Side-chain changes in a minibinder against a Tat pathway signal sequence domain protein

A leucine on one strand of the target, a Tat pathway signal sequence domain protein from Oricola, offers both its backbone and its side chain to the 92-residue minibinder examined here. All structures and effects on binding are computed rather than measured.

Target sequence: MKQAGRHSHVWQVRAAISLACVLALSGPVFSQDKAPAPHLSLELNALQQIEESCRIVFLAENRLGADLEALAYETVLIGTDGVVDRLTLFDFQALPEGRKRVRQFDLDNAKCGAIGSVLINGAASCSGSGLSGDECIDRLRVTSKTAVELAG

Starting binder sequence: GSITLEITNPKVVERLKSVGVKGNPKGAAEGGLKVEVLRPVDADDPESPKDMQIRIVKFLINKALPKEPVTFEELSKLSKDELLKYLNKKLE

The predicted pose of the binder on its target:
């Protein structure tokens, strides 16, 4: 009847077909977890002492699904002694969706070595078409490449 | 570039501290609160100092009175001198 019958009589073919079918069904490795939930990533990338100022380098990536026209965070700098040094609004400006941006800020009269941690305490601005304004905090993910913790 | 707003009204300072606004202690008058906005070191300066002060005032009011928020447009009708007076009156 079918020439394909010769192929189905081989148990290696059966095992291969079964494995391939199972792998194909369970292994669209492309099955993709559905696209990651919307988020905004903020990485504390470096601290650089520039004379009397501490330069703080952030890497930001907006994955909220919409462009941010304005982003600013209420940021608390906590000393290595655990005491709040200062609260500052960091103006990250516009962040296009799907792109990484470097944002560098100079903190006057600050020793980088005296900063123990950086706390994102709230959003002073979170605006963009299709955003309610809560996403920059509710969907914020923070990391640090430095000894200084970024929390939020 | 940075813009700062120094708040010295004791009632307003106390209210802001009670909602978690902890000022920059360096350069602030004793008992005062110094709130600043930092822009990126490589930013072109497209935003006026008044607009930056509006953003600080809006932030502080909306933090302290979240059920009675103000908008940028409402505050933009005030002069720079009027912004601090408005903040003090609103939060006193």
């Amino acid at each position: 009847m079918k020439q394909a019958g010769r192929h189905s009589h081989v148990w290696q073919v059966r095992a291969a077909i079964s494995l391939a079918c199972v792998l194909a069904l369970s292994g669209p490795v492309f099955s993709q977890d559905k696209a990651p939930a919307p988020h905004l990533s903020l990485e504390l990338n470096a601290l650089q002492q520039i004379e009397e100022s501490c330069r703080i380098v952030f890497l930001a990536e907006n994955r909220l699904g919409a462009d941010l026209e304005a982003l600013a965070y209420e940021t608390v700098l906590i000393g290595t002694d655990g005491v709040v040094d200062r609260l500052t609004l960091f103006d990250f400006q516009a962040l296009p969706e799907g792109r990484k941006r470097v944002r560098q800020f100079d903190l006057d009269n600050a020793k980088c070595g005296a900063i123990g941690s950086v706390l994102i305490n709230g959003a002073a601005s979170c605006s963009g078409s299709g955003l309610s304004g809560d996403e920059c905090i509710d969907r914020l993910r923070v990391t640090s490449k430095t000894a200084v913790e970024l929390a939020g | 570039g940075s813009i700062t707003l120094e708040i010295t009204n004791p009632k307003v300072v106390e209210r802001l501290k009670s909602v978690g606004v902890k000022g920059n202690p360096k350069g602030a008058a004793e008992g005062g609160l110094k709130v600043e906005v930092l822009r990126p070191v490589d930013a072109d300066d497209p935003e006026s100092p008044k607009d930056m002060q509006i953003r600080i005032v809006k932030f502080l009011i909306n933090k302290a009175l979240p059920k009675e928020p103000v908008t940028f447009e409402e505050l933009s009708k005030l002069s720079k001198d009027e912004l601090l007076k408005y903040l003090n009156k609103k939060l006193e």

This leucine is the target's Leu89. The binder's second strand pairs with it, the following loop meets target residues 103 to 106, and the third helix lies against the target's Glu74 and Asp91. Each variant changes the binder and is compared with the template, the best design up to that point.

In the Leu38→Gln, Lys89→Glu variant, the predicted bond with the target is stronger than in the starting design. On the pairing strand, Gln38 keeps the backbone hydrogen bonds to the target's Leu89 and Asp91 and the packing on Thr88, Phe90 and Leu107. It trades contact with Phe105 for a hydrogen bond to the Asp106 backbone, a plausible but unisolated contribution. The binder's helical position 89 makes no steady contact either way. Both changes enter the template.

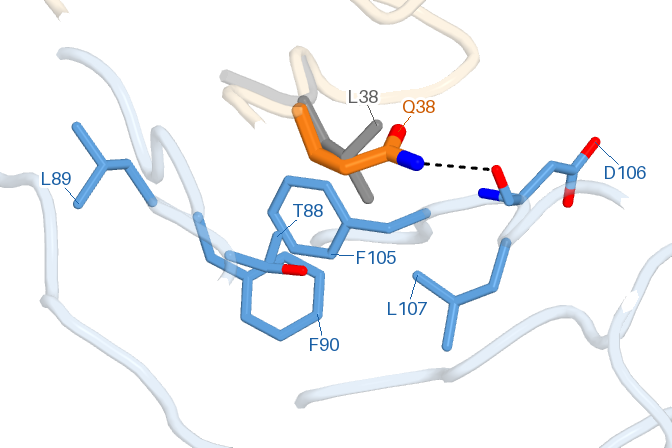
Leu38→Gln near Thr88, Phe90 and Asp106, with the old side chain gray, the new one orange and target residues blue. Throughout, dashed lines are the polar contacts of just the one model drawn; the text counts only contacts that most of the models share.

After Asn24→Ile and Glu36→Leu, the computed affinity is about the same, and the template stands. Leu36 loses the side-chain hydrogen bond to the target's Thr88 but keeps its packing and strand pairing, so that bond appears dispensable. Loop position 24 only grazes the target's Val84 in both forms.

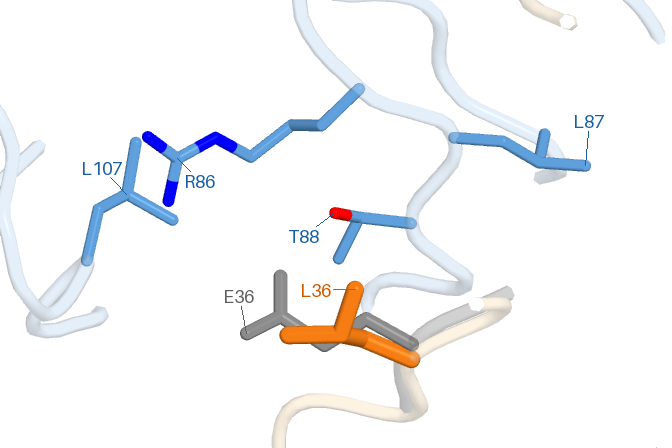
Glu36→Leu beside the target's Arg86, Leu87 and Thr88.

Applied to the template, Lys22→Arg with Ile56→Val is predicted to disfavor binding strongly. Arg22 reaches from its loop to pack on the target's Leu87, while helical position 56 still only brushes Leu89. The binder's Gln38 loses its bond to the Asp106 backbone, and its Lys26 approaches the like-charged Arg86. These indirect shifts may matter, since the changed residues' own contacts explain little.

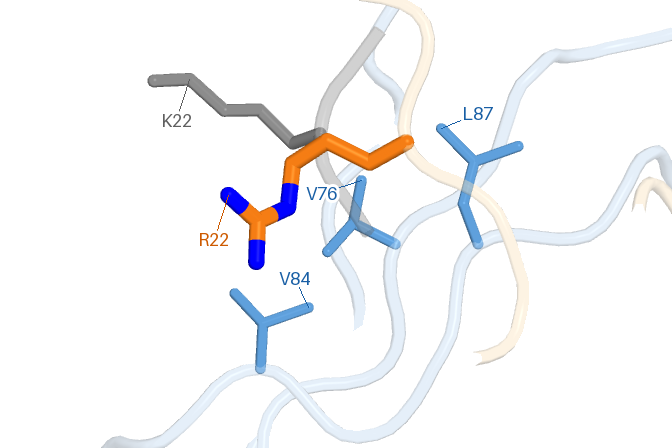
Lys22→Arg near the target's Val76, Val84 and Leu87.

The Gln38→Asn, Lys63→Arg variant is expected to engage the target less strongly than the template. The shorter amide keeps its hydrogen bonds and gains the target's Phe105 but leaves Thr88 and Leu107. On the third helix, Arg63 preserves the salt bridge to the target's Glu74. The contacts single out neither change.

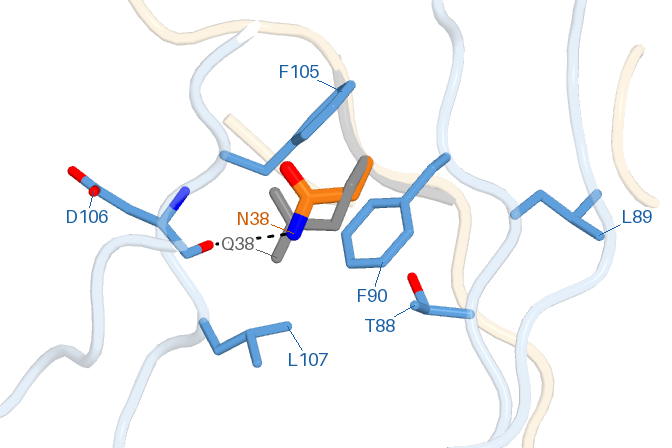
Gln38→Asn among the target's Thr88, Phe90, Phe105 and Asp106.

The calculations indicate that Phe59→Leu with Lys63→Phe greatly disfavors complex formation. Leu59 still touches the target's Glu74, but exchanges the ring's packing on Leu89 and Ala124 for Leu87. Uncharged Phe63 cannot form the Glu74 salt bridge and merely skims Asn121. The third helix thus loses both hydrophobic cover and a charge pair, and either could be costly.

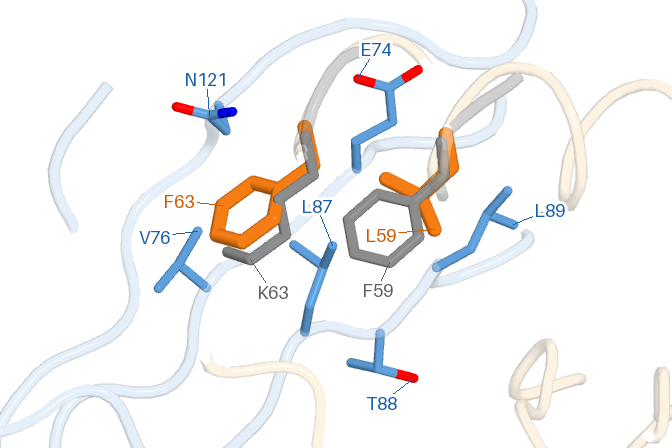
Phe59→Leu and Lys63→Phe near the target's Glu74, Leu87 and Leu89, with the old binder laid onto the new pose.

In the Val41→Thr, Lys63→Tyr variant, the modelled bond is far weaker than in the template. Threonine, similar to valine in shape, retains the loop's packing on target residues 104 to 106 and adds a hydrogen bond to Gln104, though it leaves the target's Arg55. Tyr63 packs on Asn121 instead of pairing with Glu74. That salt bridge is again missing, which suggests it matters.

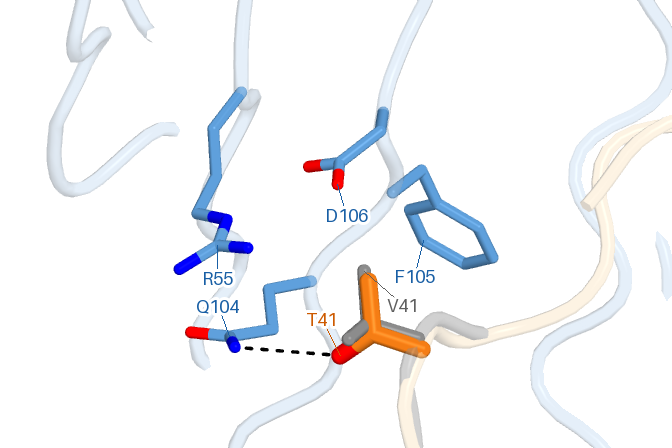
Val41→Thr beside the target's Arg55, Gln104, Phe105 and Asp106.

After Gln38→Lys and Pro40→Lys, the predicted affinity is much lower. Neither lysine can be placed with confidence, so their contacts are unknown. Pro40 in the template rests on the target's Asp91, Gln93, Arg103 and Phe105, and a flexible cation may be a poor substitute for a rigid ring beside that arginine.

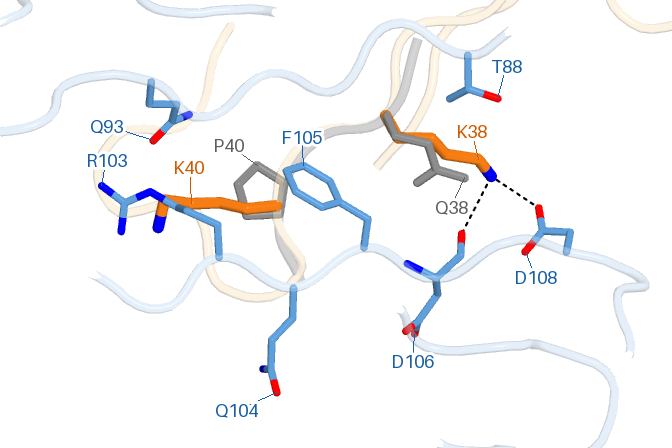
Gln38→Lys and Pro40→Lys with the target's Thr88, Arg103, Phe105 and Asp108.

Applied to the template, Arg39→Leu with Val41→Phe disfavors binding in the model. Loop position 39 stays at the margin of the interface. Phe41 keeps the backbone bond to the target's Gln104 but loses Phe105, and the binder's Gln38 releases the Asp106 backbone. The ring may be too bulky to sit as valine does.

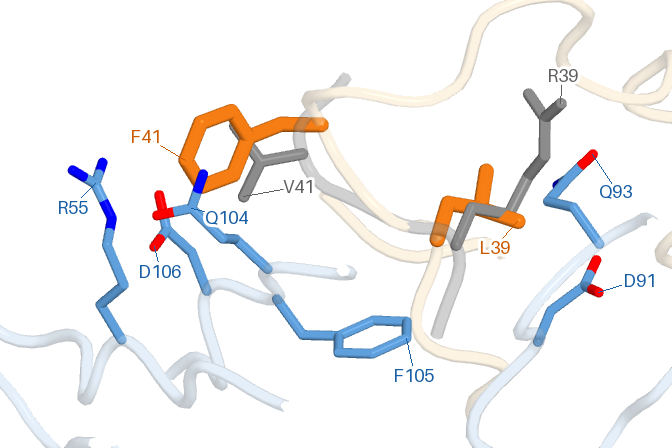
Val41→Phe and Arg39→Leu near the target's Gln93, Gln104 and Phe105.

The Val35→Ile, Val41→Phe variant is predicted to engage the target far less strongly than the template. Phe41 again misses the target's Phe105, and Ile35, although larger than valine, loses the strand's packing on Leu87. The steeper decline than in the preceding variant hints that valine fits position 35 better.

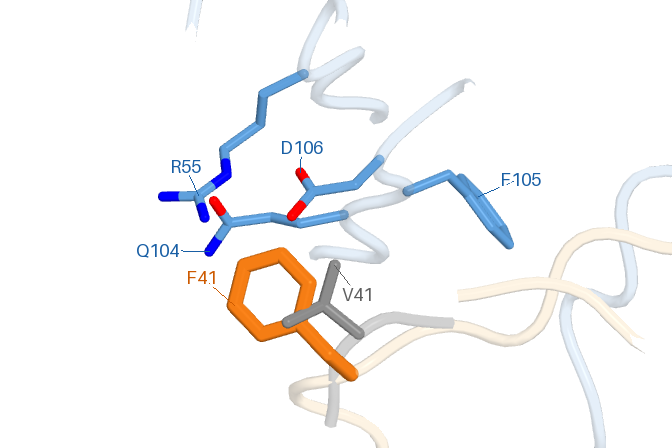
Val41→Phe beside the target's Arg55, Gln104, Phe105 and Asp106.

By calculation, Arg39→His with Arg55→Pro strongly disfavors complex formation. His39 remains peripheral. Proline removes the binder's salt bridge from position 55 to the target's Asp91, and the bridge from Lys63 to Glu74 also disappears. Because proline lacks a backbone hydrogen-bond donor, distortion of the third helix could explain both losses.

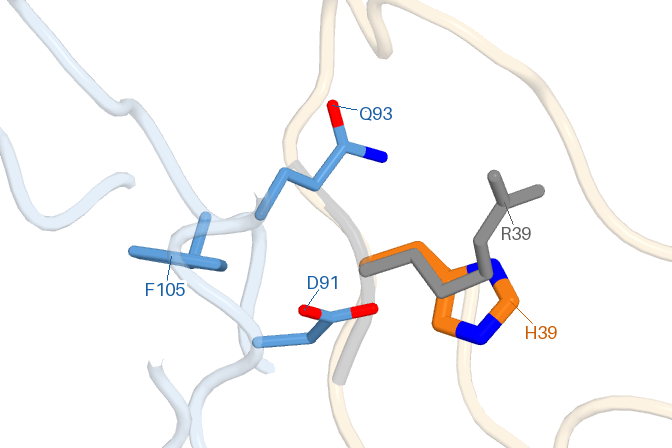
Arg39→His near the target's Asp91, Gln93 and Phe105.

In the Val37→Tyr, Lys58→Arg variant, the computed bond is stronger than in the template. Valine on the pairing strand packs only on the target's Leu89, whereas tyrosine also packs on Asp91 and hydrogen-bonds to it. Helical Arg58 just reaches the target's Ala124. The binder's Arg55 loses its bridge to Asp91, so tyrosine may be taking over that partner. Both changes are carried forward.

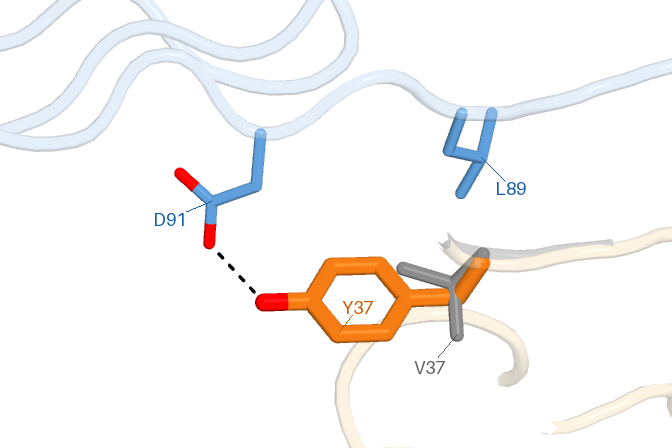
Val37→Tyr against the target's Leu89 and Asp91.

After Lys22→Phe and Gln38→Asn, the expected affinity is essentially unchanged, and neither is retained. Phe22 gives up lysine's packing on the target's Val76 and Asn121. Asn38 leaves Thr88 but preserves its hydrogen bonds and its packing on Phe90 and Phe105. The shorter amide appears tolerable here, casting some suspicion on Arg63 in the earlier pairing.

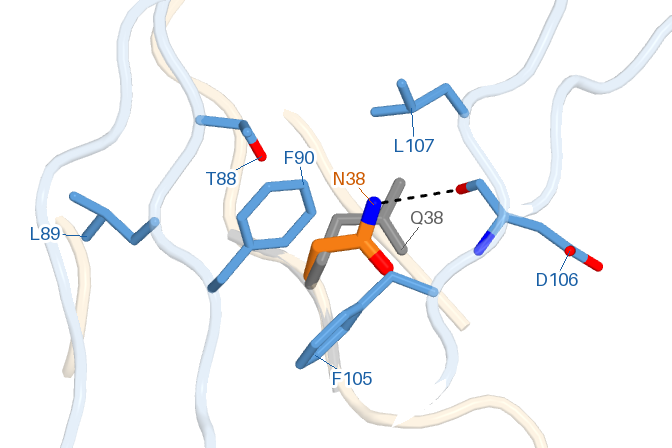
Gln38→Asn among the target's Thr88, Phe90, Phe105 and Asp106.

Applied to the template, Gln38→Ile with Arg39→Asp is predicted to be roughly binding-neutral and is not adopted. Ile38 keeps the packing and strand pairing without the bond to the target's Asp106, which therefore seems inessential. Asp39 lies near the like-charged Asp91, while the binder's Glu36 gains a possibly compensating salt bridge to Arg86.

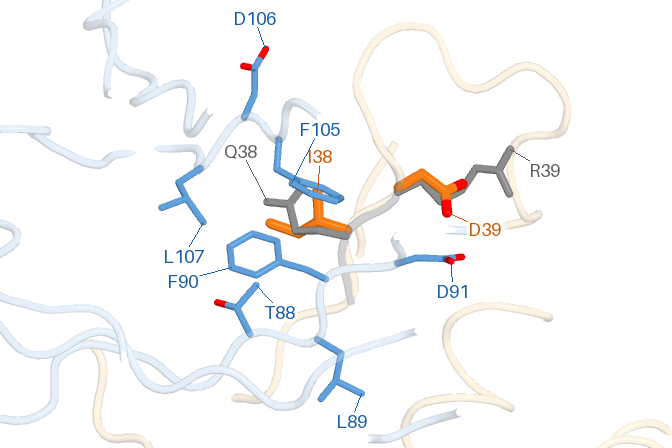
Gln38→Ile and Arg39→Asp near the target's Phe90, Asp91 and Phe105.

The Glu36→Lys, Gln38→Arg variant engages the target much less strongly in the model than the template does. Both strand residues keep their backbone pairing and form salt bridges to the target's Asp108, although Lys36 leaves Thr88 and Arg38 trades Phe105 for Leu107. The contacts do not readily explain the drop, but two neighboring cations may repel each other or be costly to shield from water.

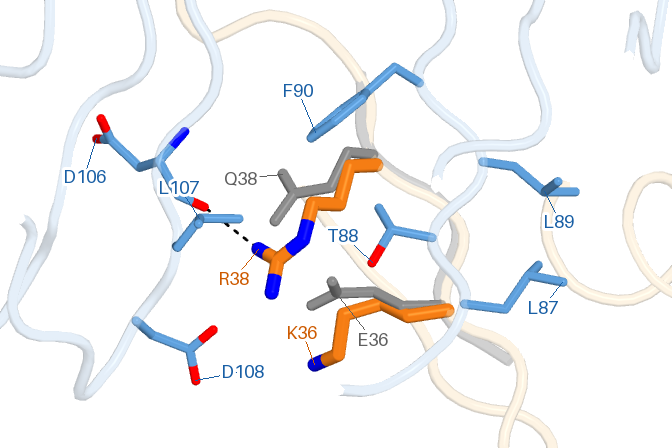
Gln38→Arg and Glu36→Lys near the target's Thr88, Phe90 and Asp108.

The calculations indicate that Arg39→Phe with Ile56→Thr greatly disfavors complex formation. Phe39 packs on the target's Asp91, and Thr56 loses its faint contact with Leu89. The binder's Val35 and Glu36 both let go of Leu87. As with valine earlier, a smaller residue at 56 may undermine the binder's own packing, though neither change at that position is isolated.

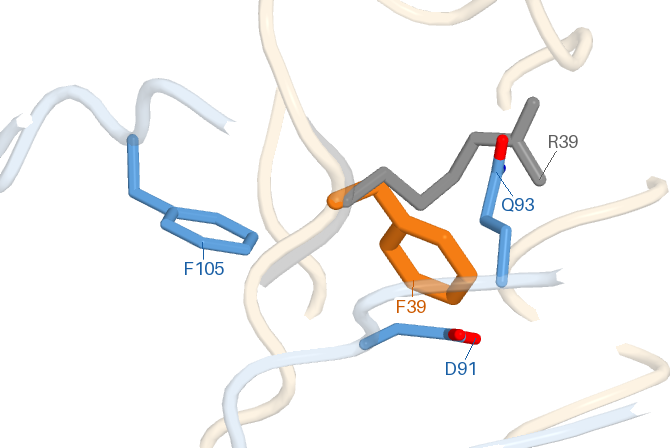
Arg39→Phe near the target's Asp91, Gln93 and Phe105.

In the Arg39→Tyr, Asp42→Met variant, the predicted bond is weaker than in the template. Tyr39 gains packing and a hydrogen bond with the target's Gln93, and Met42, in the same loop, brushes Gln104. These added contacts leave the decline unexplained.

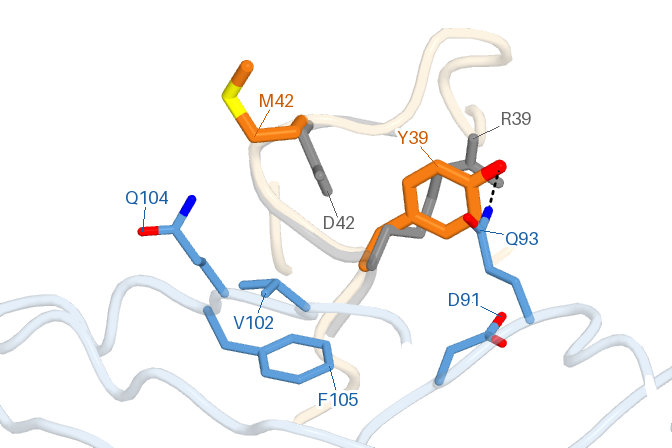
Arg39→Tyr and Asp42→Met near the target's Gln93 and Gln104.

After Gly27→His and Gly32→Arg, the computed affinity is higher. Neither position, in the second helix and a following loop, contacts the target steadily before or after. The binder's Asn24 now packs on the target's Asp85 and bonds to its backbone, Pro25 shifts from Arg86 to Val83, and some contacts with Thr88 lapse. Replacing flexible glycines may settle this segment in a better position. Both changes join the template.

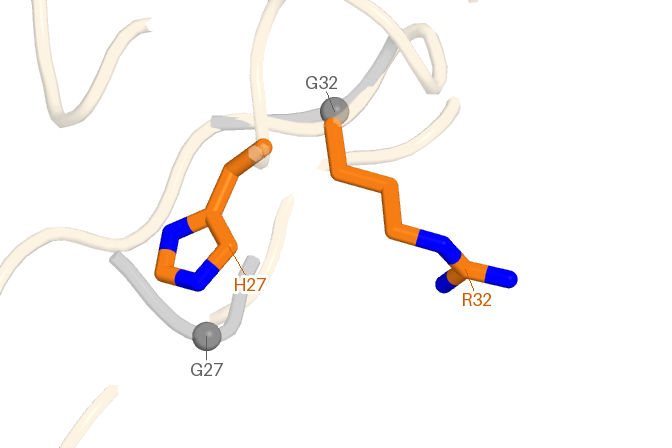
Gly27→His and Gly32→Arg, with the old binder laid onto the new pose and no target residue close enough to draw.

The best design therefore carries Gly27→His, Gly32→Arg, Val37→Tyr, Leu38→Gln, Lys58→Arg and Lys89→Glu. It is predicted to bind far better than the starting design, through a confidently modelled interface.

Final binder sequence: GSITLEITNPKVVERLKSVGVKGNPKHAAEGRLKVEYQRPVDADDPESPKDMQIRIVRFLINKALPKEPVTFEELSKLSKDELLKYLNEKLE

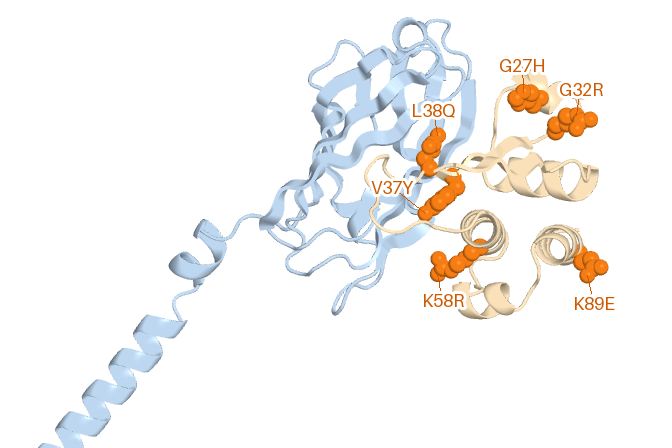
The final complex, with the target pale blue, the binder pale orange and side chains differing from the start as orange spheres.

The predictions favor a binder whose residues 36 and 38 pair through their backbones with the target's Leu87, Leu89 and Asp91. Along this strand they favor valine at 35 against Leu87, tyrosine at 37 to cover Leu89 and bond to Asp91, and an uncharged side chain at 38 over Phe90, whether glutamine, asparagine or isoleucine. In the following loop, compact Pro40 and Val41 suit the surface around the target's Phe105. On the third helix, Phe59 covers the target's Leu89 and Ala124, and Lys63 pairs with Glu74. Replacing the binder's glycines at 27 and 32 also appears useful.

Because the changes come in pairs, the cautions are inferences. The predictions argue against cations at binder positions 36, 38 and 40, aromatic rings at 39, 41 and 63, proline within the third helix and a smaller residue at 56, even where a variant gains new contacts.